# Designing a minibinder for xanthine-guanine phosphoribosyltransferase

The target is xanthine-guanine phosphoribosyltransferase from Euryarchaeota.

Target sequence: MLTNWDYIYNLCRNISKEVKSSGYEPDVIIALARGGWFAGRVLCDFLGLDDLSSLKIEHYIGAAAIDTGEPYIRYPLSDSVIKGKKVLIVDDIVDTGESMISAKDYIESRNPREVRTASLQYLGSSKIDPDYVGEKLEDWAWIVYPWNFMEDMISILTKGMRKDPEKLWSLEDLKHSLYTNHALDPVVFEITQPGRLPEVLEEMDRIHRTASDIIDGNKYWKLL

Starting binder: MSEEERRRRIEELDEIAEEIVRELKKLGKGSQAIYVANLLRTGGLMALENAERFRRAREKLREFVRRLREGDVSKEEILRYLRELKAIAQGLR

The predicted pose of the binder on its target:
């Protein structure tokens, strides 16, 4: 799913309406790093909140890395952030629910007044249902958020080009690759991120992921 | 175009998008409703700065609402409406 800032802002606006209609008046938003930062910041504006903090949930980095999957809090919060407060925990997506569960358990252990949860997207197979959801997803999808657009597009295009690494790729070839390999329809791309594909390709050239040349008046890219 | 007119056009698109969400939910497509409505709204925004193109984009979006009221809609149909909105915004229709 390719998204943009307008879409994300509208999800936040809808979440804020649900929070208000439920009668919940949070004192603080705690945004889960890093994906929850933008949603948390925007929800502060919609809800009239000054207090925004962050938690970073990490999985245990044992010898296996695949590991126990035990999450932990990398940078604990001071008691004054949580104690006696009505907390709203915010993340971008809840897919397994493990990060949200860990954050909720941590915060609840520190004597808040009340804790509720929100996310932009939520996958129905998750271990936890957020109290407020921008959008429920039926199946897992790679979501390209506007704050990850450049990084994700470089990754997706590189993966497609690696299927034929000696090919000289036209712009139309790259649009077709996005469609066939990642289900990104050219019309959806142009509507969501207008004129942004050439910008991504310029960045790929700048970082030496690709080289480009003009052949008979047409520009082509090659994976390096 | 005045800032008041721009805001009024955006409000019209927001109203149509809310209608699209409601109709998609009635069809059992609630999990896609907000994303699809946002795509169509964004297509309307492409025509925002030109009065004639905006009028035609708004008409196309209202046509889509009527189509949803007639029955279930496919992904291919949604893509056709998005293509038409893009073409209107570009002055090709």
């Amino acid at each position: 799913m390719l998204t943009n800032w307008d879409y994300i802002y509208n999800l936040c606006r809808n979440i804020s309406k649900e929070v208000k209609s439920s009668g919940y008046e949070p004192d603080v938003i705690i945004a889960l790093a890093r994906g929850g930062w933008f949603a948390g910041r925007v929800l502060c504006d919609f809800l009239g909140l000054d207090d925004l903090s962050s938690l970073k949930i990490e999985h245990y980095i044992g010898a296996a890395a695949i590991d126990t999957g035990e999450p932990y809090i990398r940078y604990p919060l001071s008691d004054s952030v949580i104690k006696g407060k009505k907390v709203l925990i915010v993340d971008d997506i809840v897919d397994t629910g493990e990060s949200m569960i860990s954050a909720k358990d941590y915060i609840e252990s520190r004597n808040p007044r009340e804790v509720r949860t929100a996310s932009l997207q939520y996958l129905g197979s998750s271990k936890i249902d957020p109290d407020y959801v921008g959008e429920k997803l039926e199946d897992w999808a790679w979501i390209v958020y506007p704050w990850n657009f450049m990084e994700d597009m470089i990754s997706i295009l590189t993966k497609g080009m690696r299927k034929d690494p000696e090919k000289l790729w036209s712009l139309e070839d790259l649009k077709h690759s996005l469609y066939t390999n990642h289900a990104l329809d050219p019309v959806v791309f142009e509507i969501t991120q207008p004129g942004r594909l050439p910008e991504v390709l310029e960045e790929m050239d700048r970082i030496h992921r690709t080289a480009s040349d003009i052949i008979d008046g047409n520009k082509y890219w090659k994976l390096l | 175009m005045s800032e008041e007119e721009r805001r009024r056009r955006i409000e019209e698109l927001d109203e149509i998008a809310e209608e699209i969400v409601r109709e998609l939910k009635k069809l059992g497509k609630g999990s896609q409703a907000i994303y699809v409505a946002n795509l169509l709204r964004t297509g309307g925004l492409m025509a925002l700065e030109n009065a004639e193109r905006f009028r035609r984009a708004r008409e196309k979006l209202r046509e889509f609402v009527r189509r949803l009221r007639e029955g279930d809609v496919s992904k291919e149909e949604i893509l056709r409406y998005l293509r038409e909105l893009k073409a209107i915004a570009q002055g090709l229709r």

All structures and binding effects here are computed rather than measured, and may be mistaken.

## 1. Leu79 and Lys86

What comes of changing the binder's leucine 79 to glycine and lysine 86 to tyrosine? They rest against the target's Asp185 and Glu190, respectively.

The mutant is more likely to bind, by the model, and becomes the working design. Gly79 makes no lasting contact, but Tyr86 covers target Val187, Glu190 and Ile191, plausibly because a ring suits this partly hydrophobic patch. Elsewhere, the binder's Ala33 backbone hydrogen-bonds to target Glu135, and its Ile34 meets target Tyr7 and Leu11.

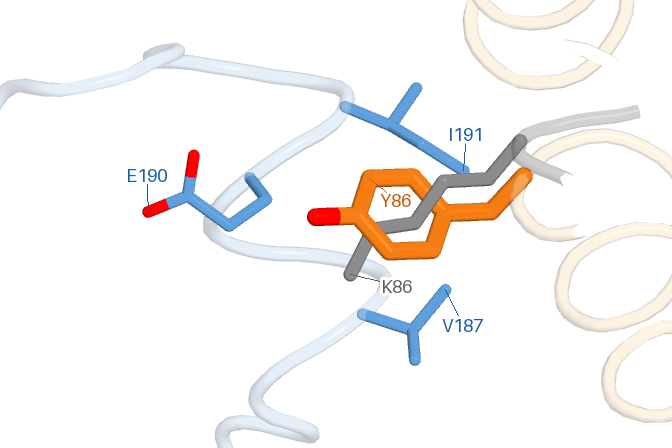
Lysine 86 (gray) to tyrosine (orange), with target Val187, Glu190 and Ile191 in blue. Throughout, dashed lines are the polar contacts of just the one model drawn; the text follows the consensus of the predictions, so the two can differ.

## 2. Ile34 and Gly43

How about isoleucine 34 to leucine with glycine 43 to asparagine? In the binder's second helix, Ile34 touches target Tyr7, Leu11 and Glu135, while Gly43 grazes target Ile191.

The model finds this mutant far less likely to bind. It cannot place the binder reliably, so no contacts explain the drop.

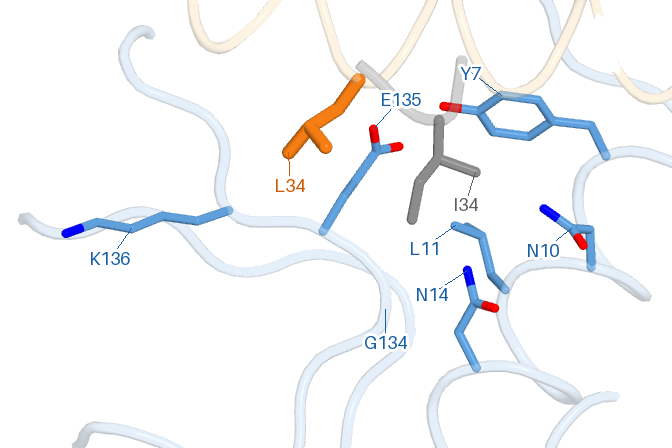
Isoleucine 34 to leucine, near target Tyr7, Leu11 and Glu135.

## 3. Asn38 and Gly43

What if asparagine 38 goes to serine and glycine 43 to methionine? Asn38 hydrogen-bonds to target Asn4 and leans on target Tyr7; Gly43 sits by target Ile191.

Binding is far less likely, by the model. Ser38 drops the hydrogen bond. Met43 reaches target Ile191, as does binder Leu39, but binder Met46 and Leu82 lose it, which suggests crowding.

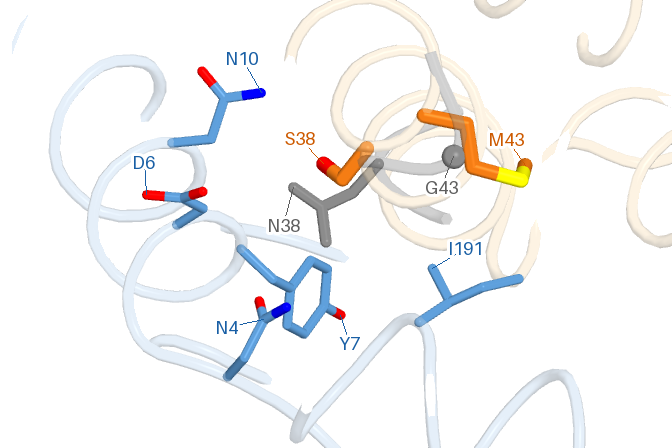
Asparagine 38 to serine and glycine 43 to methionine, with target Asn4, Tyr7 and Ile191.

## 4. Thr42 and Gly79

Binder Thr42 touches target Ile191, and Gly79 has no regular partner. What do threonine 42 to glutamine and glycine 79 to leucine do?

They make the binder more likely to bind, by the model, and both enter the working design. Gln42 hydrogen-bonds to target Asp6, and the restored Leu79 brushes target Asp185 and Val188. Glutamine's longer polar reach may be the benefit, though neither replacement is tested alone.

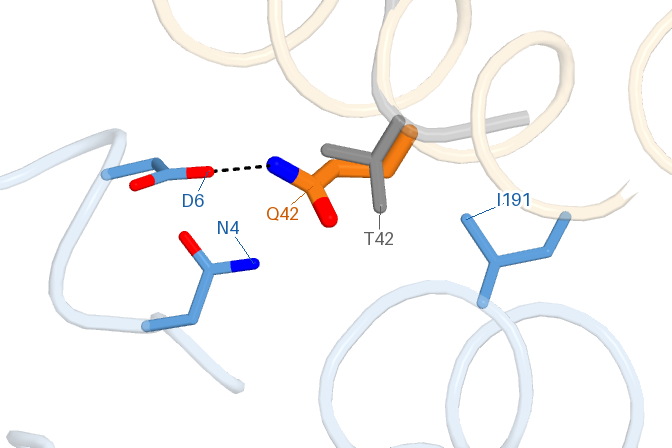
Threonine 42 to glutamine, with target Asn4, Asp6 and Ile191.

## 5. Gln32 and Asn38

How does glutamine 32 to valine fare with asparagine 38 to leucine? Gln32, in a binder loop, lies against target Leu137, and Asn38 engages target Asn4 and Tyr7.

By the model, this mutant is less likely to bind. Val32 only skims target Glu135. Leu38 touches target Tyr7 and Asn10, but its side chain cannot hydrogen-bond. Bonds to target Glu135 and Lys136 also vanish, so lost polar contacts are a plausible cause.

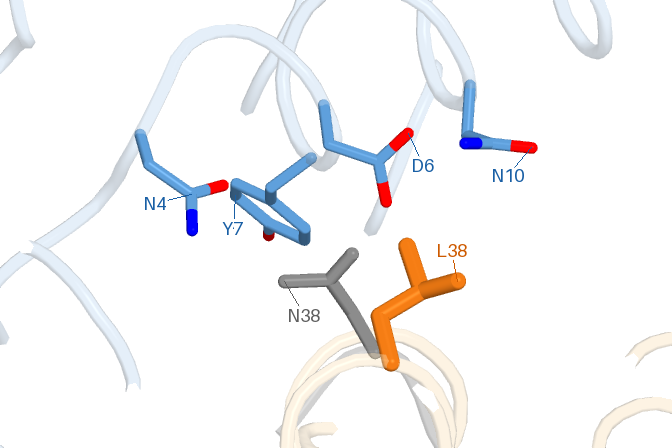
Asparagine 38 to leucine, among target Asn4, Tyr7 and Asn10.

## 6. Gln42 and Leu82

What follows from glutamine 42 to isoleucine and leucine 82 to lysine? Gln42 bonds to target Asp6, and Leu82, in the binder's fourth helix, presses on target Ile191.

The result is far less likely to bind, by the model, and has no dependable placement. Losing a hydrogen bond could hurt, as could putting a charge beside a hydrophobic residue.

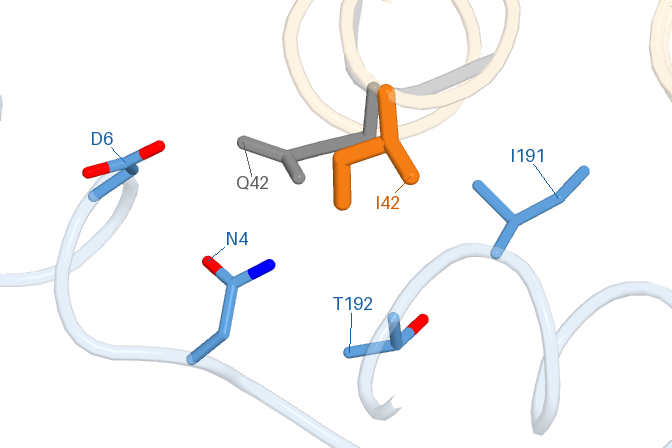
Glutamine 42 to isoleucine, overlaid on the earlier pose beside target Asp6 and Ile191.

## 7. Met46 and Leu82

Binder Met46 and Leu82 share target Ile191. What happens on changing methionine 46 to arginine and leucine 82 to isoleucine?

The model rates binding far less likely and settles on no convincing complex. One possibility is that charged arginine disrupts the hydrophobic cover over target Ile191.

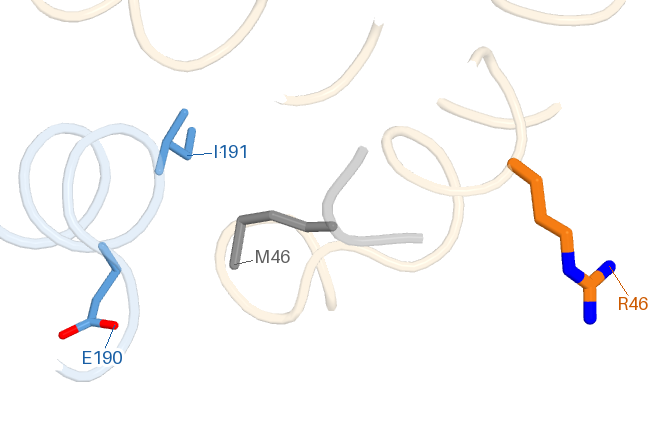
Methionine 46 to arginine, overlaid on the earlier pose beside target Glu190 and Ile191.

## 8. Ser31 and Leu82

What about serine 31 to lysine and leucine 82 to phenylalanine? Ser31 hydrogen-bonds to the target loop at Lys136 and Glu138, while Leu82 meets target Ile191.

This pair leaves the binder far less likely to bind, by the model. Its position on the target is uncertain, so poor accommodation of the larger side chains is only a guess.

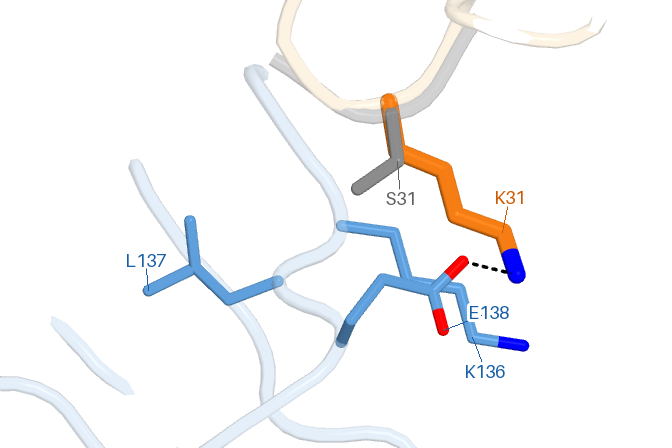
Serine 31 to lysine, by target Lys136, Leu137 and Glu138.

## 9. Ile34 and Asn38

Binder Ile34 contacts target Tyr7, Leu11 and Glu135, and Asn38 contacts target Asn4 and Tyr7. How do isoleucine 34 to threonine and asparagine 38 to aspartate compare?

The mutant is less likely to bind, by the model. Thr34 keeps target Leu11 but loses Tyr7, and Asp38 forfeits the bond to target Asn4. Binder Arg41 also loses its salt bridge to target Asp6, perhaps disturbed by the added negative charge.

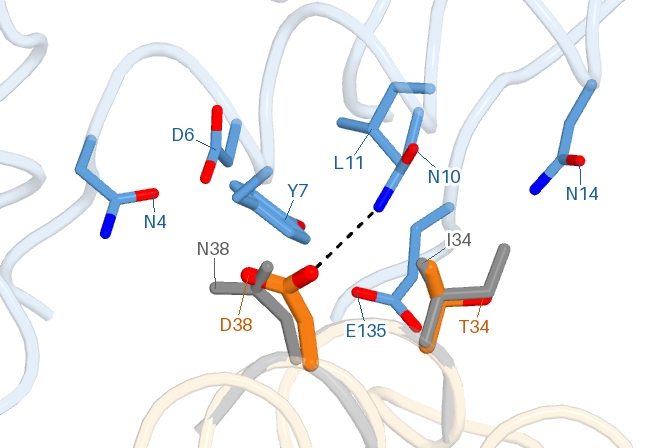
Isoleucine 34 to threonine and asparagine 38 to aspartate, with target Asn4, Asp6, Tyr7 and Leu11.

## 10. Gln32 and Asn38

What if glutamine 32 goes to tyrosine and asparagine 38 to alanine? The first touches target Leu137, the second target Asn4 and Tyr7.

According to the model, binding becomes far less likely. The binder shifts, leaving Tyr32 without a stable partner and Ala38 against target Ile191. Asn38's hydrogen bond may help hold the helix in register.

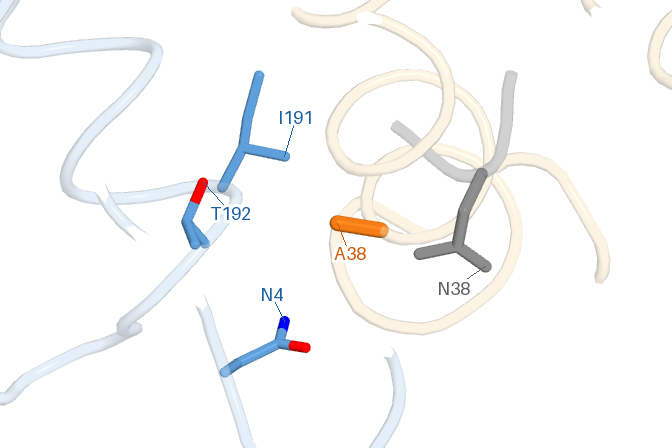
Asparagine 38 to alanine, with the old binder overlaid on the new pose near target Asn4 and Ile191.

## 11. Gln42 and Leu82

Where do glutamine 42 to methionine and leucine 82 to tryptophan lead? Their current target partners are Asp6 and Ile191, respectively.

They give a mutant far less likely to bind, by the model. Met42 touches target Asp6 without a hydrogen bond, and Trp82 sits on target Val188 instead of Ile191. A new bond from binder Asn38 to target Asp6 apparently cannot compensate.

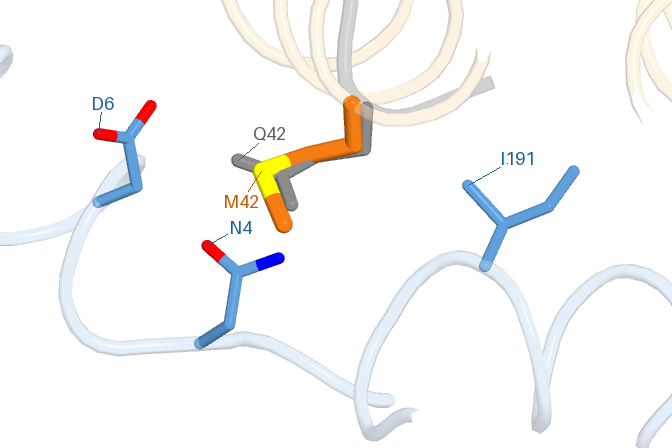
Glutamine 42 to methionine, with target Asn4, Asp6 and Ile191.

## 12. Ser31 and Tyr35

What is the effect of serine 31 to methionine and tyrosine 35 to leucine? Ser31 bonds to target Lys136 and Glu138. Tyr35 lies against target Met1 and Tyr7 and bonds to the target's Leu2 backbone.

The model judges this mutant far less likely to bind. Met31 touches target Lys136, and Leu35 retains target Met1 and Tyr7. Both positions lose their side-chain hydrogen bonds, which probably accounts for the cost.

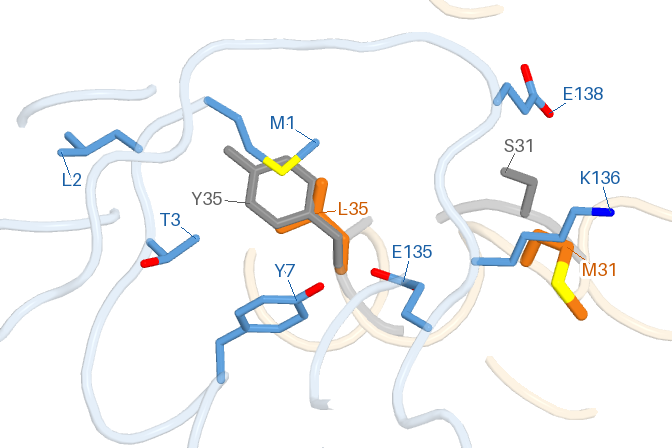
Tyrosine 35 to leucine and serine 31 to methionine, with target Leu2, Tyr7, Lys136 and Glu138.

## 13. Gly43 and Leu79

Binder Gly43 just reaches target Ile191, and Leu79 skims target Asp185 and Val188. What about glycine 43 to tryptophan and leucine 79 to arginine?

Binding is far less likely, by the model. Trp43 contacts target Glu190 and Ile191, while Arg79 only brushes target Asp185. Binder Ser31 and Asn38 lose their bonds to target Lys136 and Asn4, as though the bulky ring nudges the helix aside.

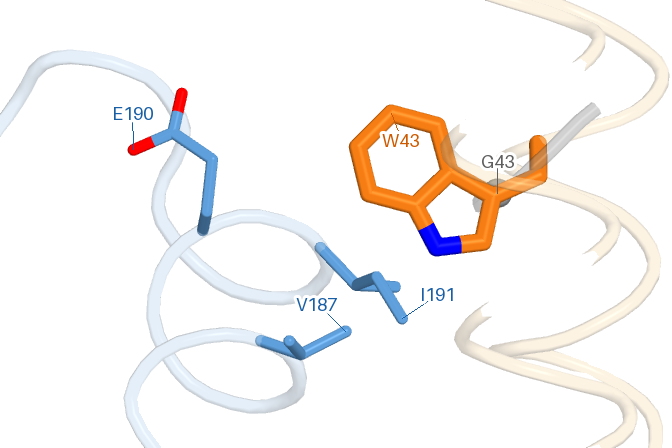
Glycine 43 to tryptophan, with target Val187, Glu190 and Ile191.

## 14. Leu45 and Leu82

How does leucine 45 to tyrosine combine with leucine 82 to isoleucine? Leu45 has no consistent target contact, while Leu82 rests on target Ile191.

This mutant is about as likely to bind, by the model, and the working design stays. Tyr45 remains unengaged, and Ile82 lightly touches target Val187, Val188 and Ile191. Isoleucine seems tolerable here, which points to Arg46 as the main problem in mutant 7.

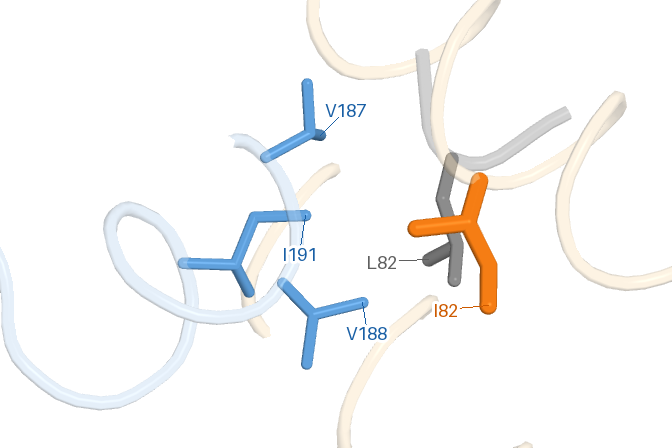
Leucine 82 to isoleucine, with target Val187, Val188 and Ile191.

## 15. Leu24 and Gly43

What do leucine 24 to tyrosine and glycine 43 to alanine bring? Leu24, in the binder's first helix, has no lasting target contact, and Gly43 grazes target Ile191.

By the model, the mutant is more likely to bind, and it becomes the working design. Ala43 settles against target Ile191, binder Ile34 gains target Asn14, and binder Leu39 slips off target Val188. A methyl group may fill a small gap and steady the helix. Tyr24 stays off the target, though it could contribute indirectly.

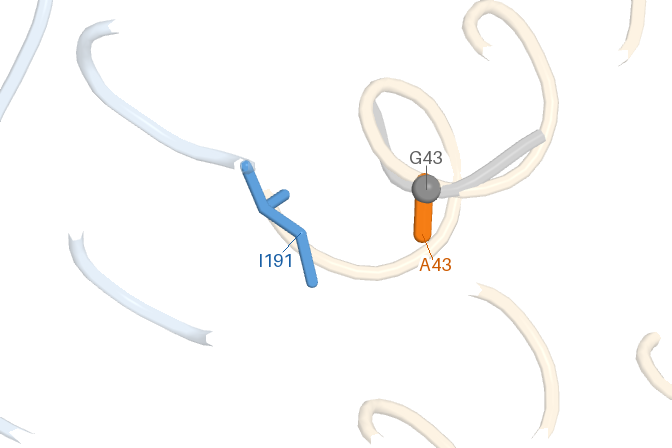
Glycine 43 to alanine, beside target Ile191.

## 16. Ser31 and Ile34

Binder Ser31 now bonds to target Glu138, and Ile34 touches target Tyr7, Leu11, Asn14 and Glu135. What comes of serine 31 to threonine and isoleucine 34 to threonine?

The model finds binding about equally likely, and neither replacement is kept. Thr31 preserves the bond and adds contact with target Leu137. Thr34 holds target Tyr7 and Leu11 while hydrogen-bonding to Asn14 and Glu135, perhaps offsetting its smaller hydrophobic surface.

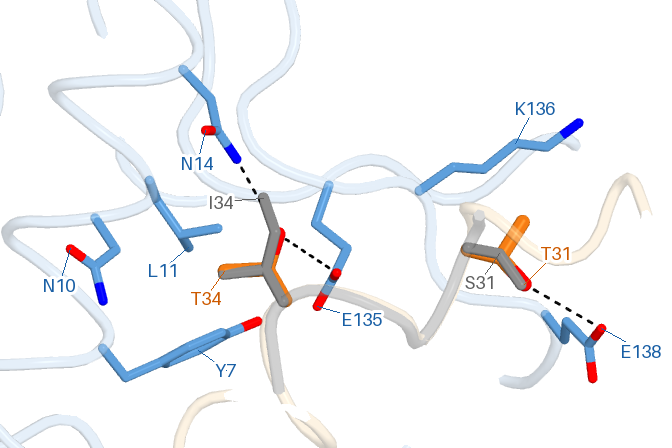
Isoleucine 34 to threonine and serine 31 to threonine, with target Leu11, Asn14, Glu135 and Glu138.

## 17. Ile34 and Tyr35

What if isoleucine 34 goes to lysine and tyrosine 35 to methionine? Both contact target Tyr7 and Glu135; the first also reaches target Leu11 and Asn14, the second Met1 and Leu2.

The mutant is far less likely to bind, by the model. Lys34 leaves the target helix and bonds to the target's Gly134 backbone. Met35 loses the bond to target Leu2, and binder Asn38 loses target Asn4. These losses appear to outweigh the new bond.

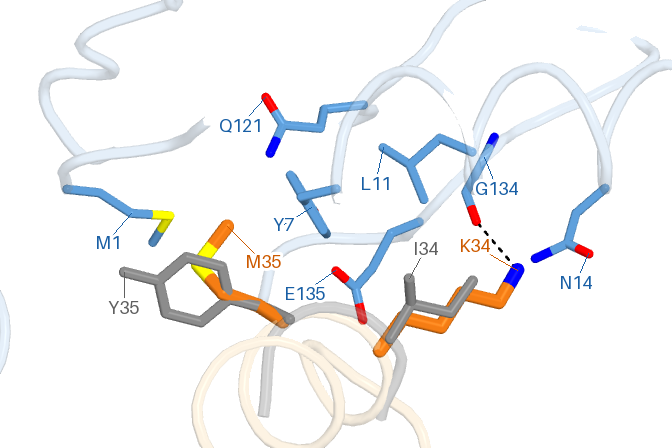
Isoleucine 34 to lysine and tyrosine 35 to methionine, with target Met1, Tyr7, Gly134 and Glu135.

## 18. Asn38 and Leu39

How do asparagine 38 to glycine and leucine 39 to tyrosine fare? Asn38 holds target Asn4 and Tyr7, while Leu39 brushes target Val188, Ile191 and Thr192.

Together they make binding far less likely, by the model. Tyr39 bonds to the target's Leu2 backbone and touches its Thr192, but Gly38 disengages and binder Arg41 loses its salt bridge. Glycine may also loosen the helix.

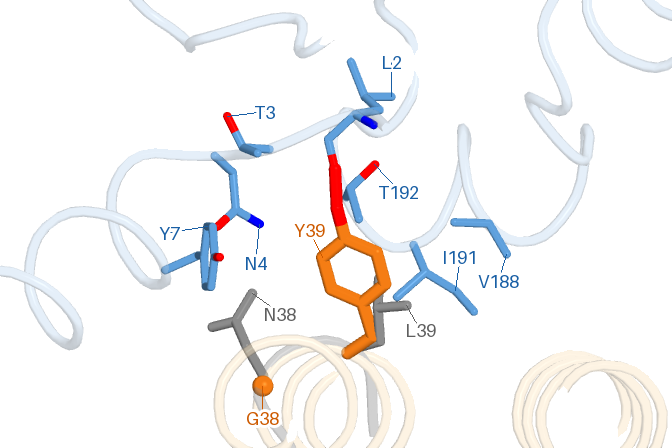
Leucine 39 to tyrosine and asparagine 38 to glycine, with target Leu2, Asn4, Tyr7 and Thr192.

## What the predictions favor

The best design is mutant 15, far more likely to bind than the start, by the model. It carries leucine 24 to tyrosine, threonine 42 to glutamine, glycine 43 to alanine and lysine 86 to tyrosine.

Final binder: MSEEERRRRIEELDEIAEEIVREYKKLGKGSQAIYVANLLRQAGLMALENAERFRRAREKLREFVRRLREGDVSKEEILRYLRELYAIAQGLR

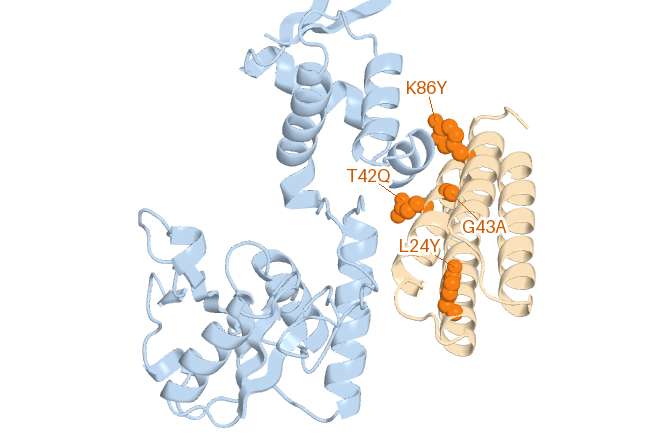
The final complex, with the target pale blue, the binder pale orange and side chains that differ from the start as orange spheres.

Because replacements come in pairs, preferences at single positions are inferences. Around target Val187 and Ile191, the predictions favor fitted hydrophobic cover from the binder: a small Ala43, a flexible Met46, an aliphatic Leu82 and an aromatic Tyr86. Nearby, binder Arg83 forms a salt bridge with target Asp185.

At the target's N-terminus, they favor packing combined with polar bonds. Binder Tyr35 and Asn38 both lean on target Tyr7 and bond to target Leu2 and Asn4, respectively, while binder Arg41 and Gln42 engage target Asp6. Near the target loop holding Glu135 and Glu138, serine or threonine suits binder position 31, and isoleucine suits 34, with threonine tolerated in one pairing.

The predictions argue against replacing the binder's Asn38, removing side-chain hydrogen bonds at 31, 35 or 42, adding positive charge at 34, 46 or 82, and placing an aromatic ring at 82 or anything much larger than alanine at 43.